# A nanobody against the GGDEF domain of DgcF

The target was the GGDEF domain of DgcF, a probable diguanylate cyclase from Escherichia coli. The site comprised a face of β-strands, an adjoining helix and the surrounding loops.

Target sequence: QHLTVMLLDIDYFKSINDNYGHECGDKVLSVFARHIQKIVGDKGLVARMGGEEFAVAVPSVNPVDGLLMAEKIRKGVELQPFTWQQKTLYLTVSIGVGSGRASYLTLTDDFNKLMVEADTCLYRSKKDGRNRTSTMRY

Starting nanobody (VHH): QLQLVESGGGLVQAGGSMRLSCAASGSVSDFVSGWHRQAPGKQRELVAAIFGSFTNYDDSVKGRFTISRDNTKNTVYLQMNSLKVEDTAVYYCARLVLGRRGAKTYWGQGTQVTVSS

Residues are numbered sequentially along each chain, not by an antibody scheme. All structures and outcomes were computed rather than measured, and real binding may differ.

## The three CDR loops

The first variant combined the binder swaps D30->W in CDR1, G52->S in CDR2 and A103->K in CDR3. Its predicted affinity was lower than that of the starting design, which remained the baseline, the best design so far. Neither binder could be placed reliably on the target, so contacts offered no explanation.

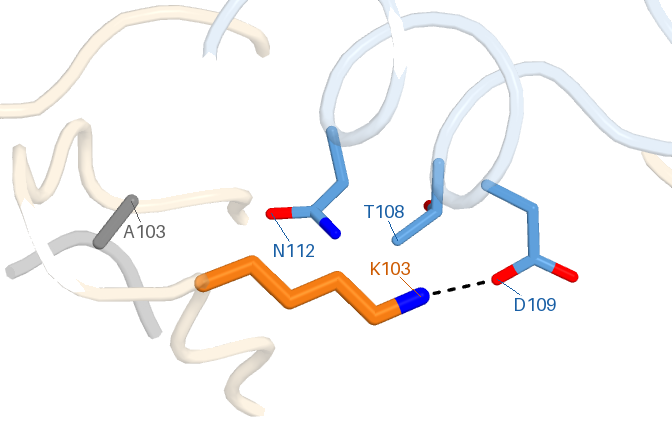
A103->K near target T108, D109 and N112, with the old binder laid onto the new pose, the old side chain gray, the new one orange and target residues blue. Dashes in these pictures mark polar contacts in a single prediction; the text goes by what most predictions agree on, which may be fewer bonds.

With F51->L in CDR2 plus L96->K and L98->V in CDR3, the binder was predicted to bind about the same. These swaps trimmed two hydrophobic side chains and added a charge, but the placement stayed uncertain, so the tie said little about these positions. None was kept.

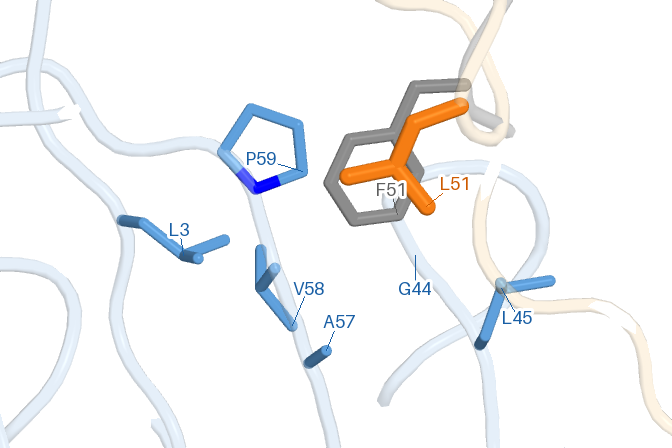
F51->L near target L3, L45, A57 and P59.

The variant carrying F31->S in CDR1 with F51->M and N56->H in CDR2 was expected to bind far more avidly than the baseline. A well-defined pose emerged. Binder M51 lay against target L45, A57, P59 and F111, a hydrophobic patch suited to a flexible, nonpolar side chain. Binder H56 met the ring of target Y104, while S31 only grazed target L45. Removing the bulky F31 may have let CDR1 approach the strands, although no swap was tested alone. All three entered the baseline.

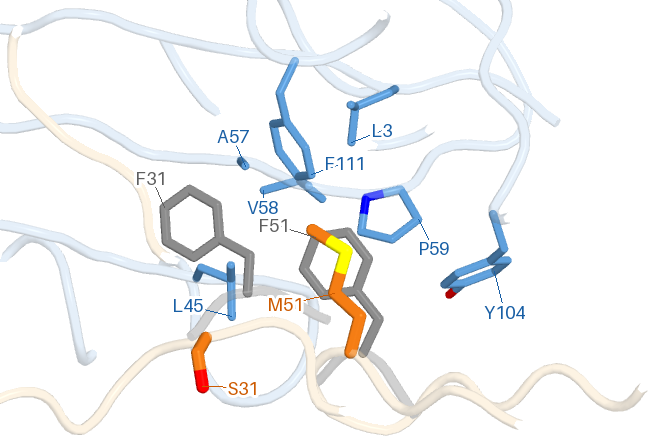
F51->M and F31->S with target L45, A57, P59, Y104 and F111.

## CDR2 and the target's loops

When the binder acquired F54->N and H56->N in CDR2, the modelled complex was about as stable as before. Binder F54 had touched target K43 and P59, and the smaller N54 kept only P59. Asparagine at 56 rested on target Y104, as histidine had. Neither position appeared to need a ring, and the baseline stood.

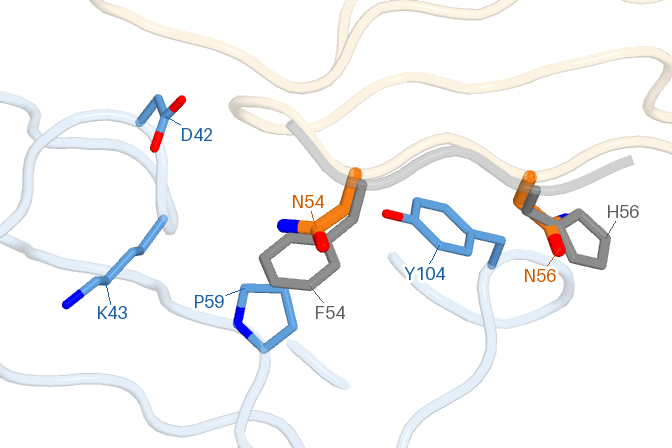
F54->N and H56->N beside target D42, K43, P59 and Y104.

Swapped into the baseline, S31->F in CDR1, H56->I in CDR2 and G99->E in CDR3 greatly impaired predicted binding. Previously, binder S31 had brushed target L45, H56 had leaned on target Y104, and G99 had skimmed target M49 and M115. Now there was no reliable pose. Every design with F31 had shared that problem, suggesting crowding there, but the other swaps could also have contributed. The variant was dropped.

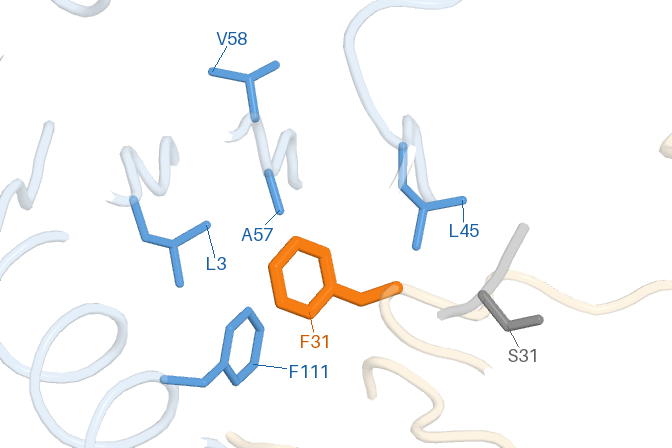
S31->F near target L3, L45, A57, V58 and F111.

Next came S53->N alone, in CDR2. Predicted affinity was neither raised nor lowered. Both residues sat against target D42 and shared a backbone-to-backbone hydrogen bond with it, and asparagine added another hydrogen bond to D42. Polar groups must give up water to pair with each other, which may explain why this brought no gain. S53 stayed.

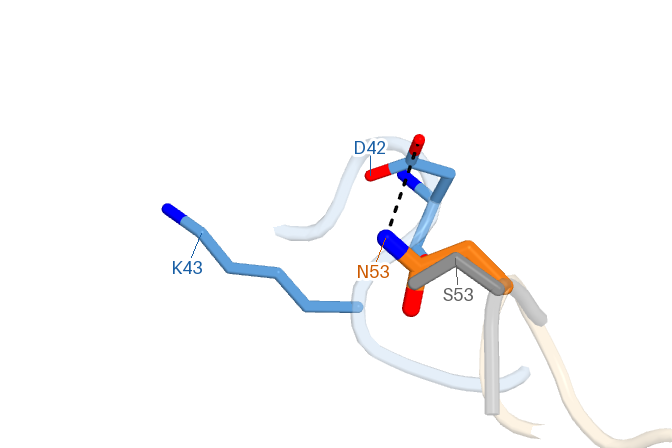
S53->N beside target D42 and K43.

The variant with S31->A in CDR1 and F54->E in CDR2 was predicted to bind better. Alanine, like serine, made only glancing contact with target L45. Glutamate gave up phenylalanine's contact with target K43, kept P59 and formed a hydrogen bond to S60. Elsewhere, binder M51 reached target Y104, while binder L98 left target A47. A polar side chain plausibly suited this loop, but the credit could not be divided between the swaps. Both were carried forward.

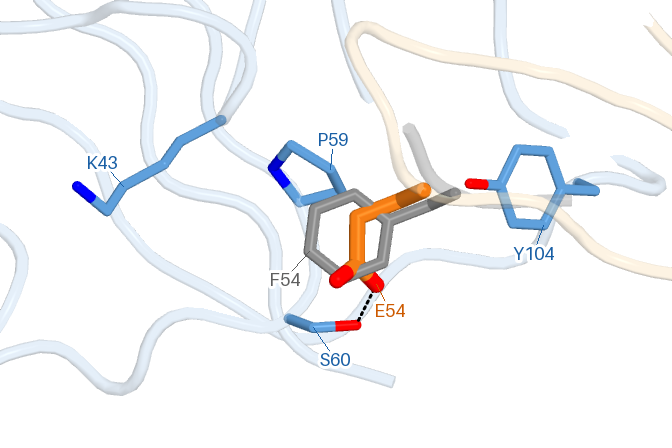
F54->E with target K43, P59, S60 and Y104.

## The hydrophobic face

With V32->F in CDR1 and L96->Y in CDR3, the computed complex was less stable. Binder V32 had contacted target L107 and F111, and phenylalanine extended this to L3, L45, V58 and P59. Binder L96 had covered target L107, T108 and F111 on the helix. Of these, tyrosine kept only L107, while packing against and hydrogen bonding to target Y104. The pose shifted, suggesting that the larger rings did not fit the existing arrangement. Neither was kept.

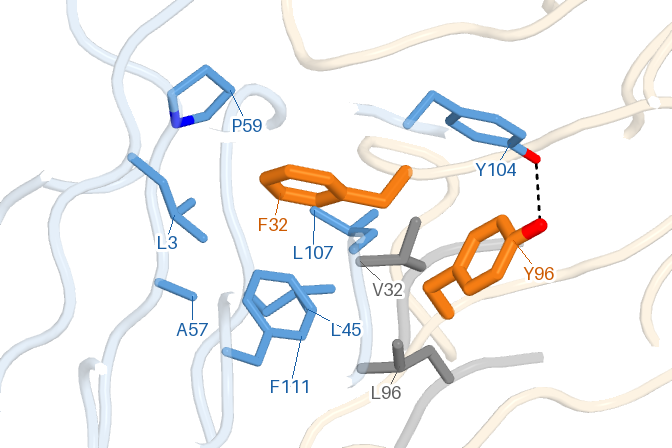
V32->F and L96->Y among target L45, P59, Y104, L107 and F111.

Introducing D30->M in CDR1 and R100->M in CDR3 severely weakened predicted binding. Binder D30 had touched target L45 and hydrogen bonded to the backbone of V46, whereas methionine spread over L45, A47, A55, V56 and A57. At binder position 100, methionine kept arginine's contact with target M49 and added L7 and M115. Meanwhile, binder V32 and M51 both lost target F111. The new packing may have come at the expense of more useful packing nearby, and the baseline was unchanged.

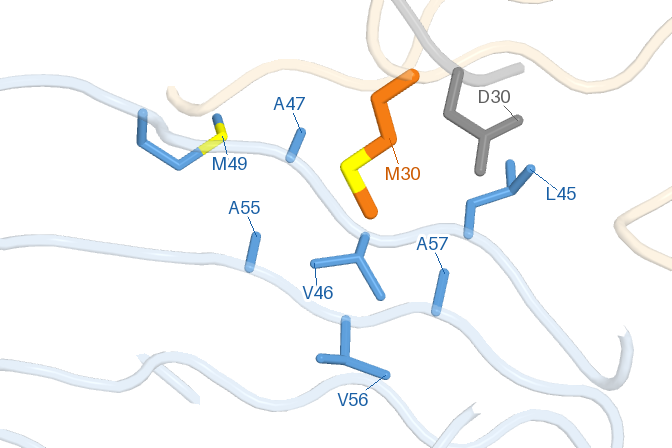
D30->M with target L45, V46, A47, A55, V56 and A57.

Another variant paired D30->N in CDR1 with L98->Y in CDR3. Its predicted affinity fell. Asparagine exchanged aspartate's contacts at target L45 and V46 for A47 and M49. Tyrosine kept leucine's contacts with target L45 and F111 and added A57. Binder V32 again lost target F111, and framework L46 came away from target Y104 and L105. A larger, hydroxyl-bearing ring may have sat awkwardly on this nonpolar surface, though its effect was not isolated. Both swaps were discarded.

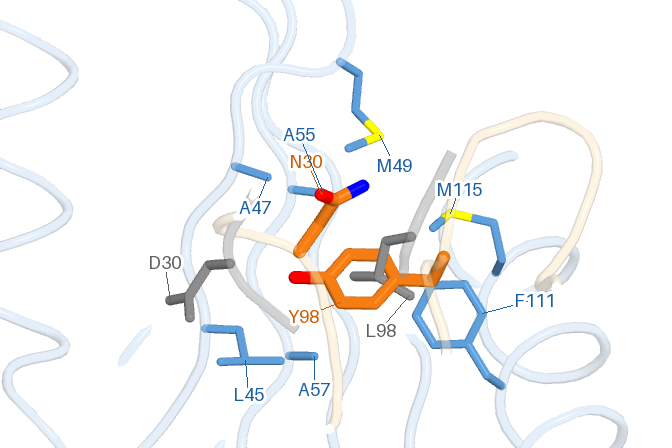
L98->Y and D30->N near target L45, A47, M49, A57 and F111.

The CDR2 swaps M51->L and S53->G gave a binder predicted to bind worse. Methionine had spanned target L3, P59, Y104, L107 and F111, but the shorter, branched leucine reached only L45 and P59. Glycine retained the backbone-to-backbone bond with target D42 but lost serine's other contacts there. Reduced packing, a floppier loop or both could have been responsible. The baseline kept M51 and S53.

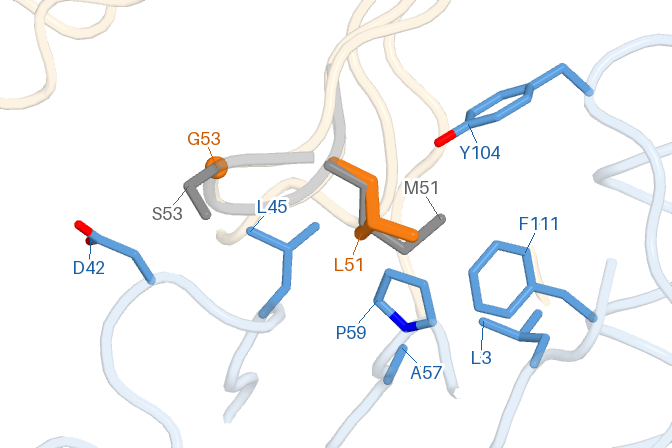
M51->L and S53->G with target L3, D42, L45, P59, Y104 and F111.

The variant bearing D30->S in CDR1 and M51->F in CDR2 was expected to bind more avidly than the baseline. Serine hardly reached target L45 and lacked aspartate's hydrogen bond to V46, so that bond appeared dispensable. Phenylalanine, the starting residue at 51, kept target L3, P59 and F111 and traded Y104 and L107 for A57 and V58. Binder A103 also gained contact with target F111.

A rigid ring may have suited this patch, and removing a charge beside the hydrophobic strands may have helped too. The result also suggested that F51 alone had not been the starting design's problem. Both swaps joined the baseline.

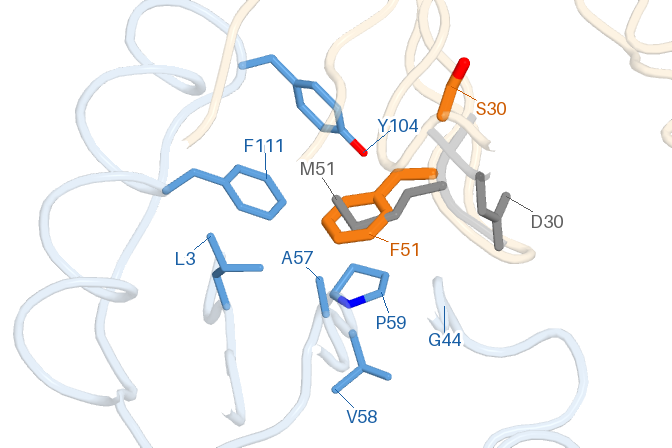
M51->F and D30->S with target L3, A57, V58, P59 and F111.

## CDR3 between helix and strands

When the binder acquired A103->L in CDR3, the modelled complex became more stable. Alanine had touched target F111 and made a hydrogen bond from its backbone to target N112. Leucine lost that bond but covered both L107 and F111, plausibly because its longer nonpolar side chain matched this face of the helix.

The pose also shifted. Binder S29 bonded to the backbone of target G44, and A31 settled against target K43 and G44. Binder V32 left target F111, and F51 left target L3 and A57. The gain belonged to this single swap, though it may have arisen partly through the rearrangement. L103 was carried forward.

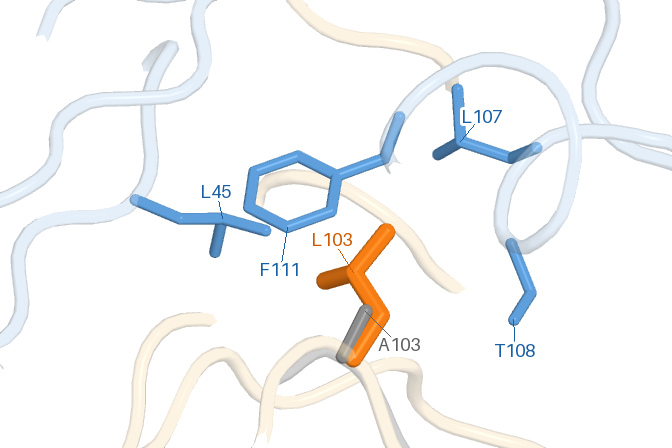
A103->L near target L45, L107, T108 and F111, with the old binder laid onto the new pose.

Swapped into the baseline, G99->M in CDR3 left predicted binding essentially unaltered. Like glycine, methionine only skirted target A47 and M49, so the added side chain apparently found little to pack against. G99 stayed.

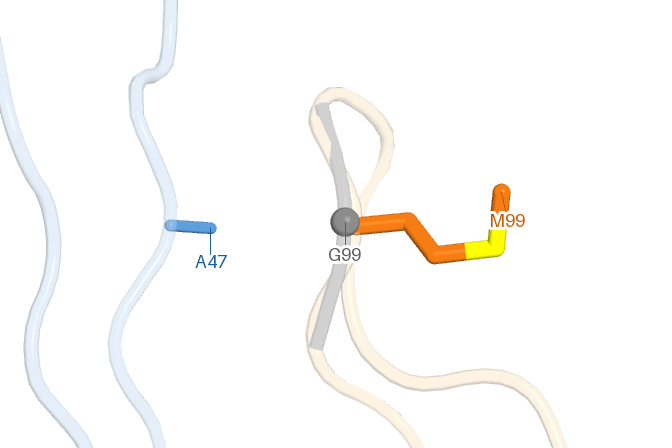
G99->M beside target A47.

## The assembled interface

The best design overall was the baseline established by A103->L. It differed from the start by D30->S, F31->A, F54->E, N56->H and A103->L. It was predicted to bind far better than the start, with a confidently modelled interface.

Final sequence: QLQLVESGGGLVQAGGSMRLSCAASGSVSSAVSGWHRQAPGKQRELVAAIFGSETHYDDSVKGRFTISRDNTKNTVYLQMNSLKVEDTAVYYCARLVLGRRGLKTYWGQGTQVTVSS

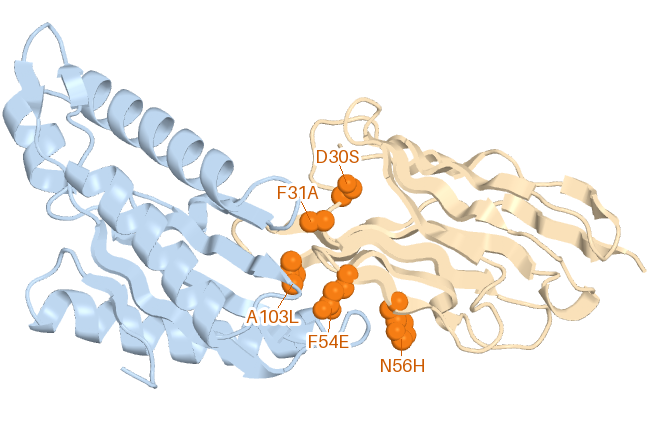
The whole final complex, with the target pale blue, the binder pale orange and side chains that differ from the start as orange spheres.

The predictions favored a hydrophobic center. Binder L98 lay across the target's strands at L45 to A47, A55 and V56, and reached F111. Binder V32, L96 and L103 gathered around target L107, with leucine preferred to alanine at 103. A large nonpolar residue appeared to suit position 51, where phenylalanine met target P59, S60, A102 to Y104 and L107. The framework contributed as well, with binder H36 hydrogen bonding to target Y104 and binder L46 resting on target Y104 and L105.

Around that center, the favored designs had small residues at 30 and 31 and polar ones at 53 and 54, while framework R69 and N71 hydrogen bonded to target D42. The predictions argued against bulk at 30 to 32, tyrosine at 96 or 98, and leucine at 51 paired with glycine at 53, although each warning came from combined swaps. Overall, they favored a compact CDR1 and nonpolar side chains sized to the strands and helix over simply adding contacts or hydrogen bonds.